# Tuning a minibinder's interface with a Colletotrichum Nudix protein

The target is a Nudix hydrolase domain-containing protein from Colletotrichum.

Target sequence: MAPSALPEEPQMFITSCGTVTVDLNARRVLLVYNKRHRIHQLPKGRKNIGEDLLAAALRETREETGVVVTPIPLQIRTRATPADAPPGAPDITEETDSTEPVAVCHYPDPNSGAMKMVFYFVVEGRSGLAPNGWTGEDRSKFDIIWVDFAEAADKLAFKEDGMVVTKALEDLRVSGYDA

Starting minibinder: GPEEVLAELKRDIDAMKSPDDFERLYPKMSRALDYIEKNANPDQKKRFSDLNDRYVKTLGEHKEEEKRRAQ

This is the structural model for those sequences.
């Protein structure tokens, strides 16, 4: 079927945000274990009404894992535009110190069938700190683990999640971090 | 009903051949989990739990096989 130009109503799509959370010193990636489905995933969840994408990614990671995270500035190529871009500026921007998403996945939501988009951000957390602020309900759904950089992609149940991790680690390396 | 769902899932899981099949089946497994939780008796819930364990274990086996072929 050719791409549709027809609009989708808001109930027919889901905007979600997630993270590749790394501890740069320990060289570990934060994963969640979904107790209900018994699989490892990246932290992610739906944005709230009126919430910015990055804010949602940070909040969802904190809620699901108890880990407080901050964005890592990266060197990336993006089609997002500089606010002060002149006419004729390049279509792809080489952004330094970027906190733009590093990847987006899209697929039908398994239960509703709605088109789901998950925007992923690279963020930093501390694996040596106990998770605080976790609610009882989130702990009933998820456990966390920190997995070495080399093993993280393979541990994730979904191939696309592993590809997001691989992309994030490459972006970190290109940006001068020890990844 | 629950018996028909369990029988179908068993056939689907037994027929899995790759990590791609895991992803293809995931929506059905997810909906079945919801259905079984609402409608099944304890013995049927146990059987579903065992099937889900096997479903996830089968993913791991196929990932290991793919790694061997890539070497």
């Amino acid at each position: 079927m050719a791409p549709s130009a027809l609009p989708e109503e808001p109930q027919m799509f889901i905007t979600s945000c997630g993270t590749v959370t790394v501890d740069l010193n320990a060289r570990r990636v934060l994963l969640v274990y979904n107790k209900r489905h018994r699989i490892h995933q990246l932290p992610k969840g739906r944005k709230n009404i009126g919430e910015d994408l990055l804010a949602a990614a940070l909040r969802e990671t904190r809620e699901e894992t108890g880990v407080v995270v901050t964005p890592i500035p990266l060197q990336i190529r993006t089609r997002a535009t500089p606010a002060d871009a002149p006419p004729g500026a390049p279509d792809i921007t080489e952004e330094t110190d970027s906190t733009e998403p590093v990847a987006v996945c899209h697929y039908p939501d398994p239960n509703s069938g709605a088109m789901k988009m998950v925007f992923y951000f690279v963020v930093e957390g501390r694996s040596g700190l106990a998770p605080n602020g976790w609610t009882g309900e989130d702990r009933s759904k998820f456990d966390i683990i920190w997995v070495d950089f080399a093993e993280a992609a393979d541990k994730l149940a979904f191939k696309e999640d592993g590809m997001v991790v691989t992309k994030a680690l490459e972006d970190l390396r290109v940006s001068g971090y020890d990844a | 009903g629950p018996e028909e769902v369990l029988a179908e899932l068993k056939r689907d899981i037994d027929a899995m051949k790759s990590p791609d099949d895991f992803e293809r089946l995931y929506p059905k497994m997810s909906r079945a989990l919801d259905y079984i939780e609402k409608n099944a008796n304890p013995d049927q819930k146990k059987r579903f739990s065992d099937l889900n364990d096997r479903y996830v274990k089968t993913l791991g086996e196929h990932k290991e096989e793919e790694k061997r072929r890539a070497q």

Every structure and outcome here is a computed prediction, not an experimental measurement.

## The target's Ala157–Phe158 patch and nearby loops

The first candidate makes three swaps in the binder's helix 2: Phe22Trp, Ser30Gly and Leu33Lys. In the starting design, Phe22 rests against the target's Ala157 and Phe158, Ser30 hydrogen-bonds to its Asn111, and Leu33 lies along its Arg36. Predicted affinity falls sharply, so the start remains the parent sequence. No reliable bound arrangement emerges. A bulkier ring, a helix-loosening glycine and a positive charge beside an arginine are all plausible causes.

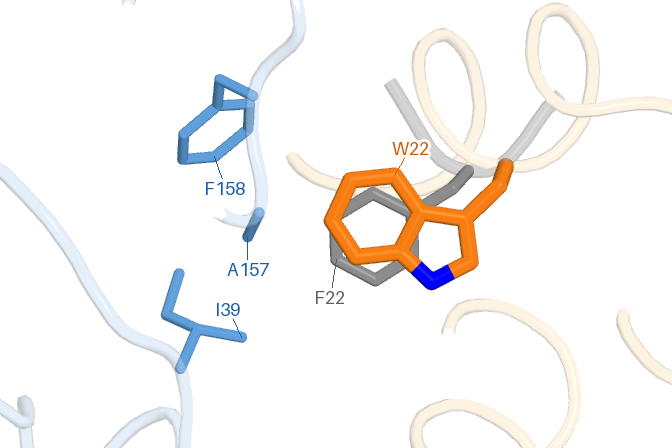
Phe22Trp overlaid on the parent's pose, with the old side chain gray, the new one orange, and target Ile39, Ala157 and Phe158 blue. Dashes in these pictures mark polar contacts in a single prediction; a bond that most other predictions lack is treated as absent in the text.

Next come Asp34Glu, Asp53Tyr and Lys63Ala. Binder Asp34 and Asp53 form salt bridges with target Arg36 and Arg38 respectively, while Lys63 hydrogen-bonds to the target backbone at Asp154 and Leu156. This candidate is predicted to bind far worse and is dropped. Its placement is uncertain, but tyrosine cannot form a salt bridge and alanine has no side-chain donor, so lost polar anchors are a reasonable guess.

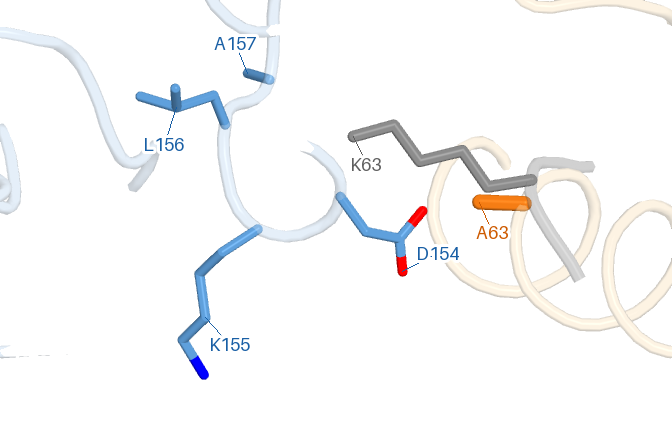
Lys63Ala superimposed on the parent's pose beside target Asp154, Lys155, Leu156 and Ala157.

Phe22Leu and Leu59Ala change two binder residues that both contact target Ala157, with Phe22 also reaching target Phe158. The pair is expected to reduce affinity greatly and is not kept. The complex is too uncertain to inspect, though shrinking both side chains may leave this hydrophobic patch poorly covered.

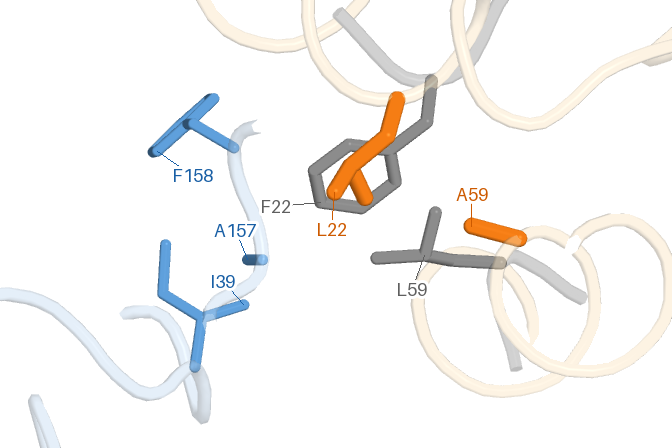
Phe22Leu and Leu59Ala mapped onto the parent's pose near target Ile39, Ala157 and Phe158.

Another candidate pairs Glu23Gln with Leu33Arg. Binder Glu23 leans on target Phe158, hydrogen-bonds to the backbone of target Lys159 and sits near the similarly charged target Glu160; Leu33 contacts target Arg36. The result is a much poorer predicted binder, and the parent stays. There is no dependable pose to read. Any relief from neutralizing Glu23 may be outweighed by placing one arginine beside another.

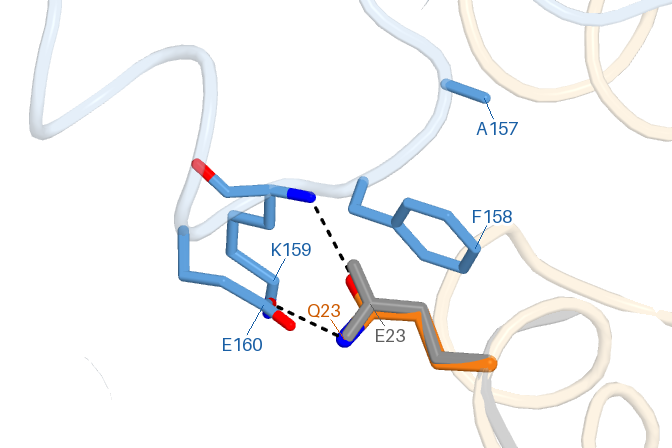
Glu23Gln with target Ala157, Phe158, Lys159 and Glu160.

Phe22Met and Arg31Glu replace the ring on target Ala157 and Phe158 and the arginine that hydrogen-bonds to the backbone of target Pro110. Together they are predicted to impair binding severely, and neither is retained. The binder finds no convincing position. Flexible methionine may be a poor substitute for a flat ring, although this candidate alone cannot separate the two swaps.

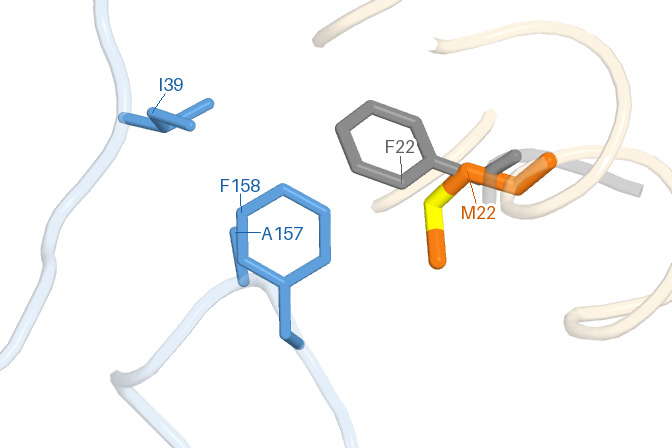
Phe22Met laid over the parent's pose, next to target Ile39, Ala157 and Phe158.

Arg31Glu now appears with Tyr26Phe. Binder Tyr26 nestles among the target's His37, Ile39, Pro110 and Phe158 and hydrogen-bonds to that histidine, while Arg31 bonds to the target backbone at Pro110. Predicted affinity rises, and this becomes the parent sequence. Phe26 keeps the packing against His37, Ile39 and Phe158, and Glu31 makes no lasting target contact. In this parent, binder Ser30 hydrogen-bonds to target His37.

The largely nonpolar site may suit a ring without a hydroxyl, but neither swap is tested alone. Since Glu31 is tolerated here, Phe22Met becomes the likelier culprit in the previous candidate.

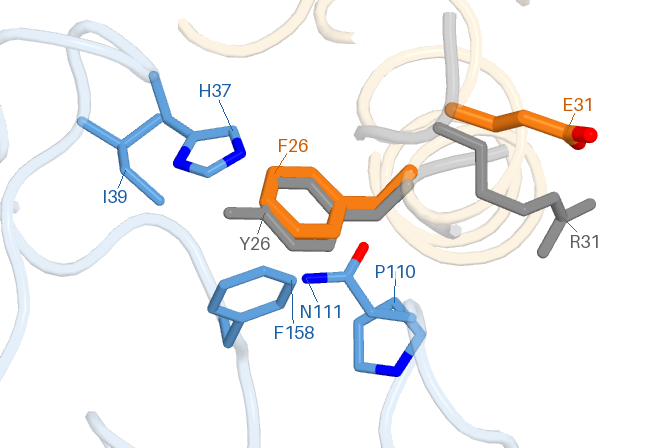
Tyr26Phe and Arg31Glu among target His37, Ile39, Pro110, Asn111 and Phe158.

## Helices 2 and 3 along the target's Arg36–Ile39 stretch

Glu37Ala, Ser49Pro and Asn52Tyr all face one target segment. Binder Glu37 forms a salt bridge with target Arg36, Ser49 hydrogen-bonds to target Arg38 through both backbone and side chain, and Asn52 only grazes target Arg36, His37 and Arg38. The candidate is predicted to bind far worse and is discarded. Its docking is unresolved. Proline could distort helix 3, and the missing acid or bulky tyrosine could add to the damage.

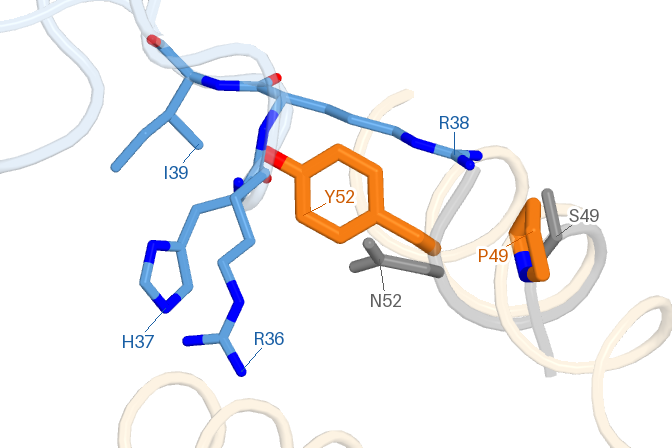
Asn52Tyr and Ser49Pro overlaid on the parent's pose along target Arg36, His37, Arg38 and Ile39.

Glu23Lys reverses the binder charge next to target Phe158, Lys159 and Glu160, and Leu33Met alters the side chain on target Arg36. Predicted affinity falls steeply, leaving the parent in place. Lys23 still touches Phe158 and gains a salt bridge with Glu160, while Met33 contacts target Arg36 and His37. However, the hydrogen bond to the Lys159 backbone disappears, as does the one from binder Ser30 to His37. Those bonds may be worth more than the new charge pair.

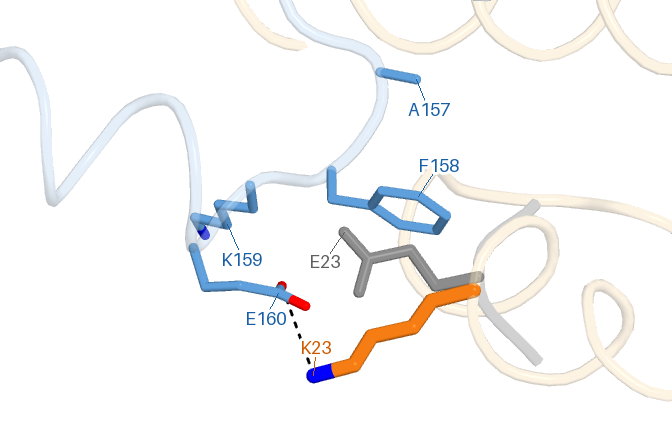
Glu23Lys beside target Ala157, Phe158, Lys159 and Glu160.

The next set is Phe26Met, Leu33His and Asp34Gln. Binder Phe26 sits against target His37, Ile39 and Phe158, while Leu33 and Asp34 hold target Arg36 by packing and charge respectively. These swaps are expected to reduce affinity substantially and are left behind. With no trustworthy pose, one can only suspect that losing the ring and the acid weakens neighboring parts of the interface at once.

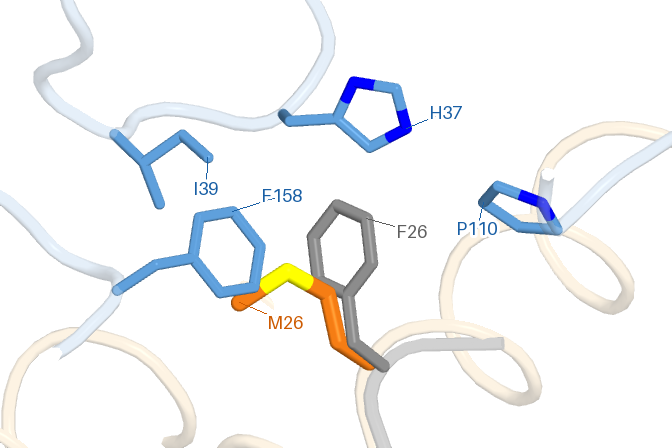
Phe26Met placed on the parent's pose amid target His37, Ile39, Pro110 and Phe158.

In helix 3, Ser49His and Leu59Ile change a hydrogen-bond partner of target Arg38 and a packing partner of target Ala157. This is a far poorer predicted binder, so the parent stands. Its contacts cannot be assigned with confidence. Histidine may be too large for the serine's spot, and isoleucine branches closer to the backbone than leucine, which could alter the fit.

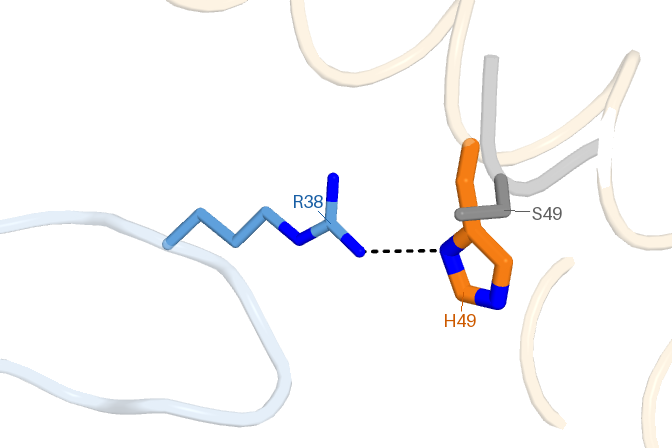
Ser49His next to target Arg38.

Leu33Tyr and Leu59Met replace the binder leucines lying against target Arg36 and Ala157 respectively. The candidate is predicted to bind worse, though less drastically than the previous one, and is set aside. Both new side chains keep their partners, but binder Ser30 loses its hydrogen bond to target His37, and binder Glu37 loses its salt bridge with Arg36. Perhaps accommodating the new side chains nudges these polar groups out of register.

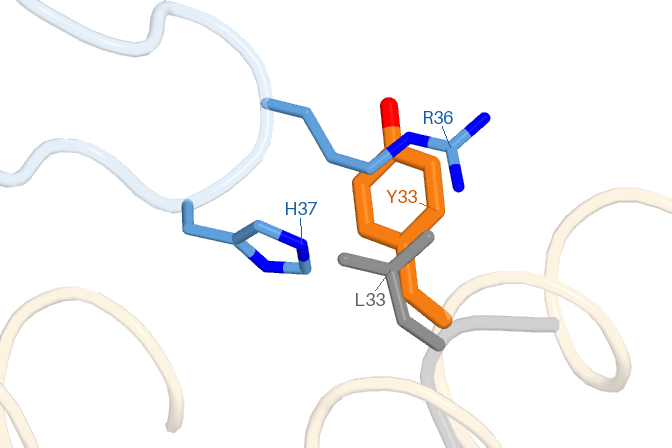
Leu33Tyr alongside target Arg36 and His37.

## The target's Asp154–Glu160 edge

Ser49Ile, Val56Glu and Lys63Arg run along helix 3. In the parent, Ser49 bonds to target Arg38, Val56 lightly brushes target His37, Arg38 and Ile39, and Lys63 bonds to the target backbone at Asp154 and Leu156. A large fall in predicted affinity rules the set out. No clear binding mode appears. Isoleucine lacks serine's hydroxyl, glutamate brings charge near a nonpolar residue, and arginine may not fit where lysine's compact tip does.

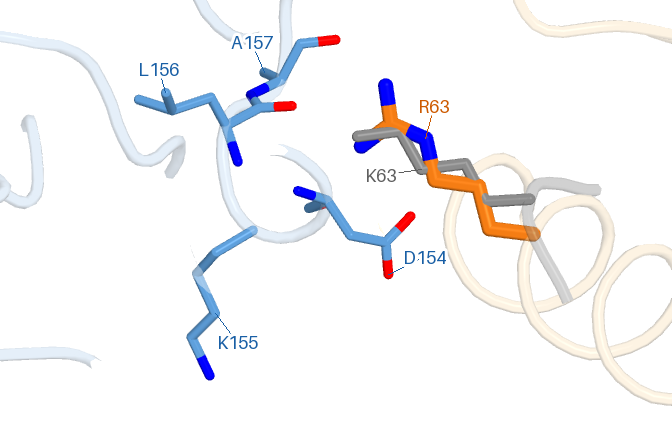
Lys63Arg superimposed on the parent's pose by target Asp154, Lys155, Leu156 and Ala157.

Glu23Ala, Phe26Leu and Leu59Val come next. Binder Glu23 engages target Phe158 and Lys159, Phe26 meets target His37, Ile39 and Phe158, and Leu59 covers target Ala157. The combination is predicted to impair binding heavily and is not adopted. The bound geometry is uncertain, but all three side chains get smaller, which probably leaves gaps around the hydrophobic patch.

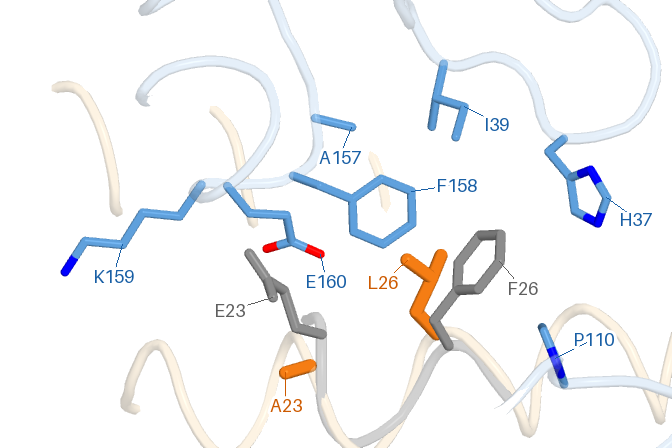
Phe26Leu and Glu23Ala mapped onto the parent's pose, with target residues including His37, Ile39, Phe158 and Lys159.

Ser30Asp, Lys63Arg and Lys67Tyr involve the binder's hydrogen bond to target His37, its bonds to the target backbone at Asp154 and Leu156, and its salt bridge with Asp154, respectively. Predicted affinity ends up far below that of the parent, which is kept. No pose is reliable enough to interpret. Lys63Arg again accompanies a loss, but removing the Lys67 charge or adding one at position 30 could equally be responsible.

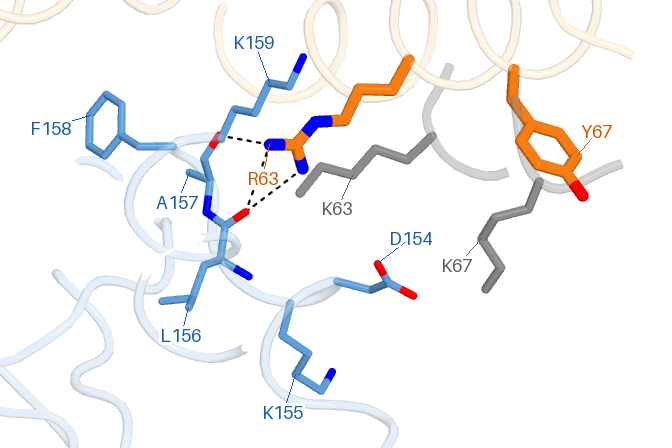
Lys63Arg and Lys67Tyr beside the target stretch from Asp154 to Lys159.

## The target's Arg36 and Arg38, and the surrounding binder helices

Asp34Tyr and Asp53Lys replace binder acids paired with target Arg36 and Arg38. This candidate is predicted to bind much worse and goes no further. It has no well-defined position on the target. Electrostatics offers a likely reason: each arginine loses a negative partner, and Arg38 would face a positive charge instead.

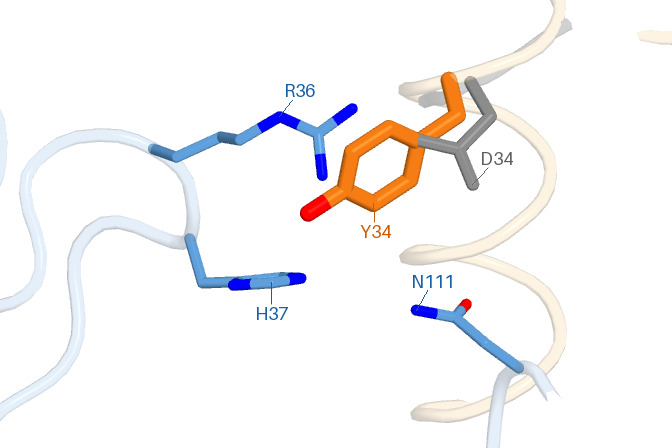
Asp34Tyr laid over the parent's pose near target Arg36, His37 and Asn111.

Pro42Ala and Asn52Leu both lie in helix 3. Binder Pro42 has no persistent target contact, and Asn52 just skims target Arg36, His37 and Arg38. The pair is expected to enhance affinity, and both swaps enter the parent sequence. Leu52 now packs against Arg38, while Ala42 stays off the target. Leucine plausibly suits the nonpolar stem of the arginine, though alanine might also help by favoring the helix.

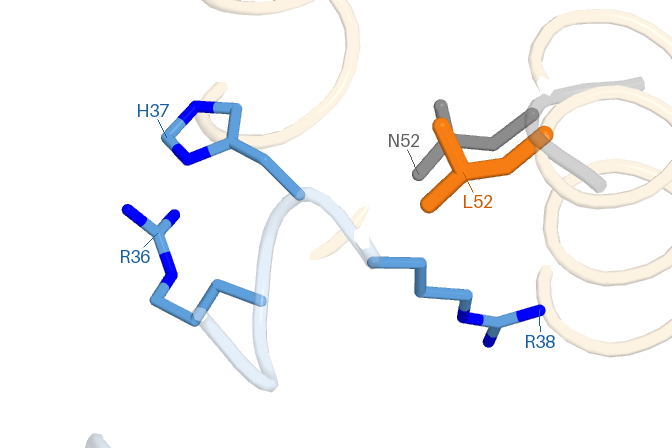
Asn52Leu facing target Arg36, His37 and Arg38.

Another candidate combines Glu31Arg, Glu37Asp and Phe48Tyr. Of these binder residues, only Glu37 consistently touches the target, through its salt bridge with Arg36. The result is a better predicted binder and becomes the parent sequence. Arg31 recovers its hydrogen bond to the backbone of target Pro110, Asp37 keeps the salt bridge, and Tyr48 makes no stable target contact. Binder Phe22 also regains packing against target Phe158.

The restored bond or the shorter, less flexible acid could explain the gain. The return to arginine also hints that Tyr26Phe drove the earlier improvement, without proving it.

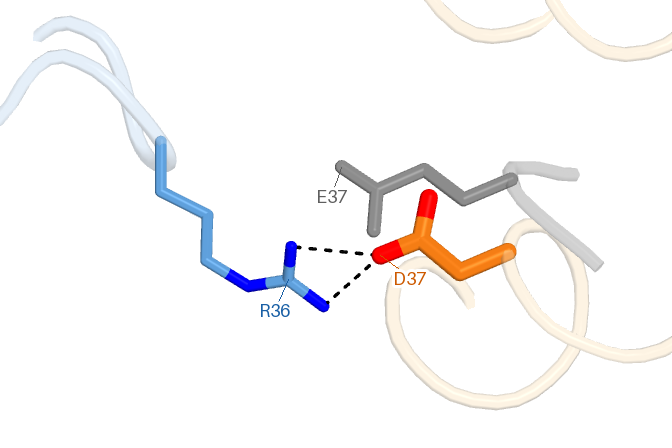
Glu37Asp next to target Arg36.

Asp14Ala in helix 1 and Ile36Met in helix 2 change binder residues with no regular target partner. Predicted affinity is essentially unchanged, and the parent is retained. Neither new side chain engages the target. Binder Glu64 no longer sits close to the like-charged target Asp154, but this brings no evident benefit.

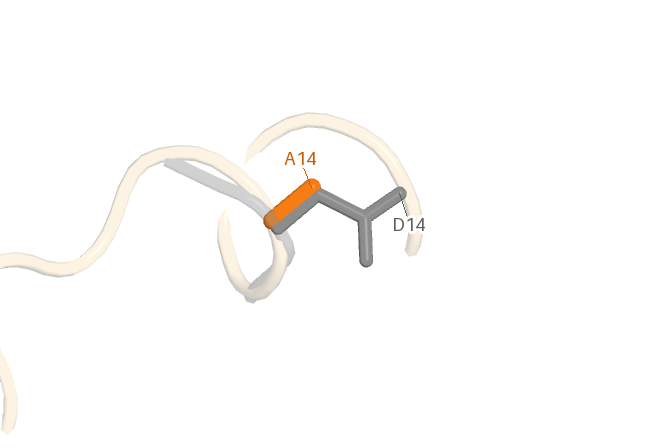
Asp14Ala, with no target residue near enough to be drawn.

## The interface as a whole

The best design overall carries Tyr26Phe, Glu37Asp, Pro42Ala, Phe48Tyr and Asn52Leu, with position 31 back at its original arginine. It is predicted to bind far better than the start, and its interface is modelled with confidence.

Final sequence: GPEEVLAELKRDIDAMKSPDDFERLFPKMSRALDYIDKNANADQKKRYSDLLDRYVKTLGEHKEEEKRRAQ

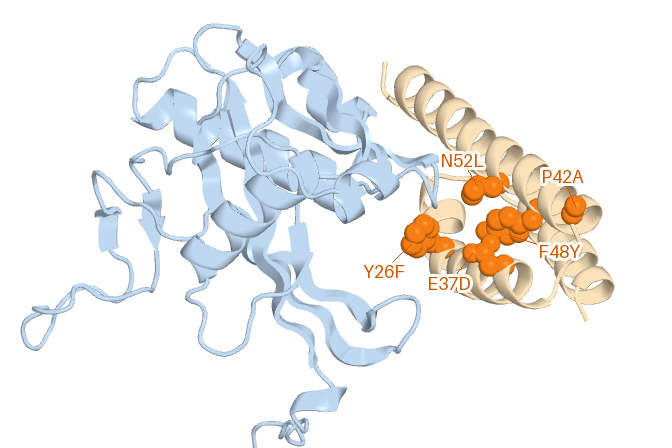
The final complex, with the target pale blue, the binder pale orange and side chains that differ from the start as orange spheres.

The predictions favor a well-filled hydrophobic center. Binder Phe22 covers target Ala157 and Phe158, Phe26 meets target His37, Ile39 and Phe158, and Leu59 adds to the packing on Ala157. Every candidate that replaces one of these three side chains is a poorer predicted binder, although each also carries other swaps.

Around the target's arginines, the predictions favor acids combined with aliphatic packing. Target Arg36 takes the binder's Asp34, Asp37 and Leu33, while target Arg38 takes the binder's Asp53, Leu52 and Val56, plus hydrogen bonds from the small Ser49.

Polar contacts complete the modelled interface. Binder Ser30 bonds to target His37, Glu23 to the target backbone at Lys159, and Arg31 to the backbone of target Pro110, on which binder Pro27 rests. Binder Lys63 reaches the target backbone at Asp154 and Leu156, and Lys67 pairs with the Asp154 side chain.

On this evidence, avoid shrinking the hydrophobic center, placing positive charge opposite the target's arginines, or replacing the binder's Ser30, Ser49 and Lys63. Be wary of fixing an apparent charge clash at the cost of a hydrogen bond, as at Glu23. Because the swaps come in groups, these preferences remain inferences, but the predictions favor keeping the existing anchors, refining them conservatively and adding packing where a side chain only grazes the target.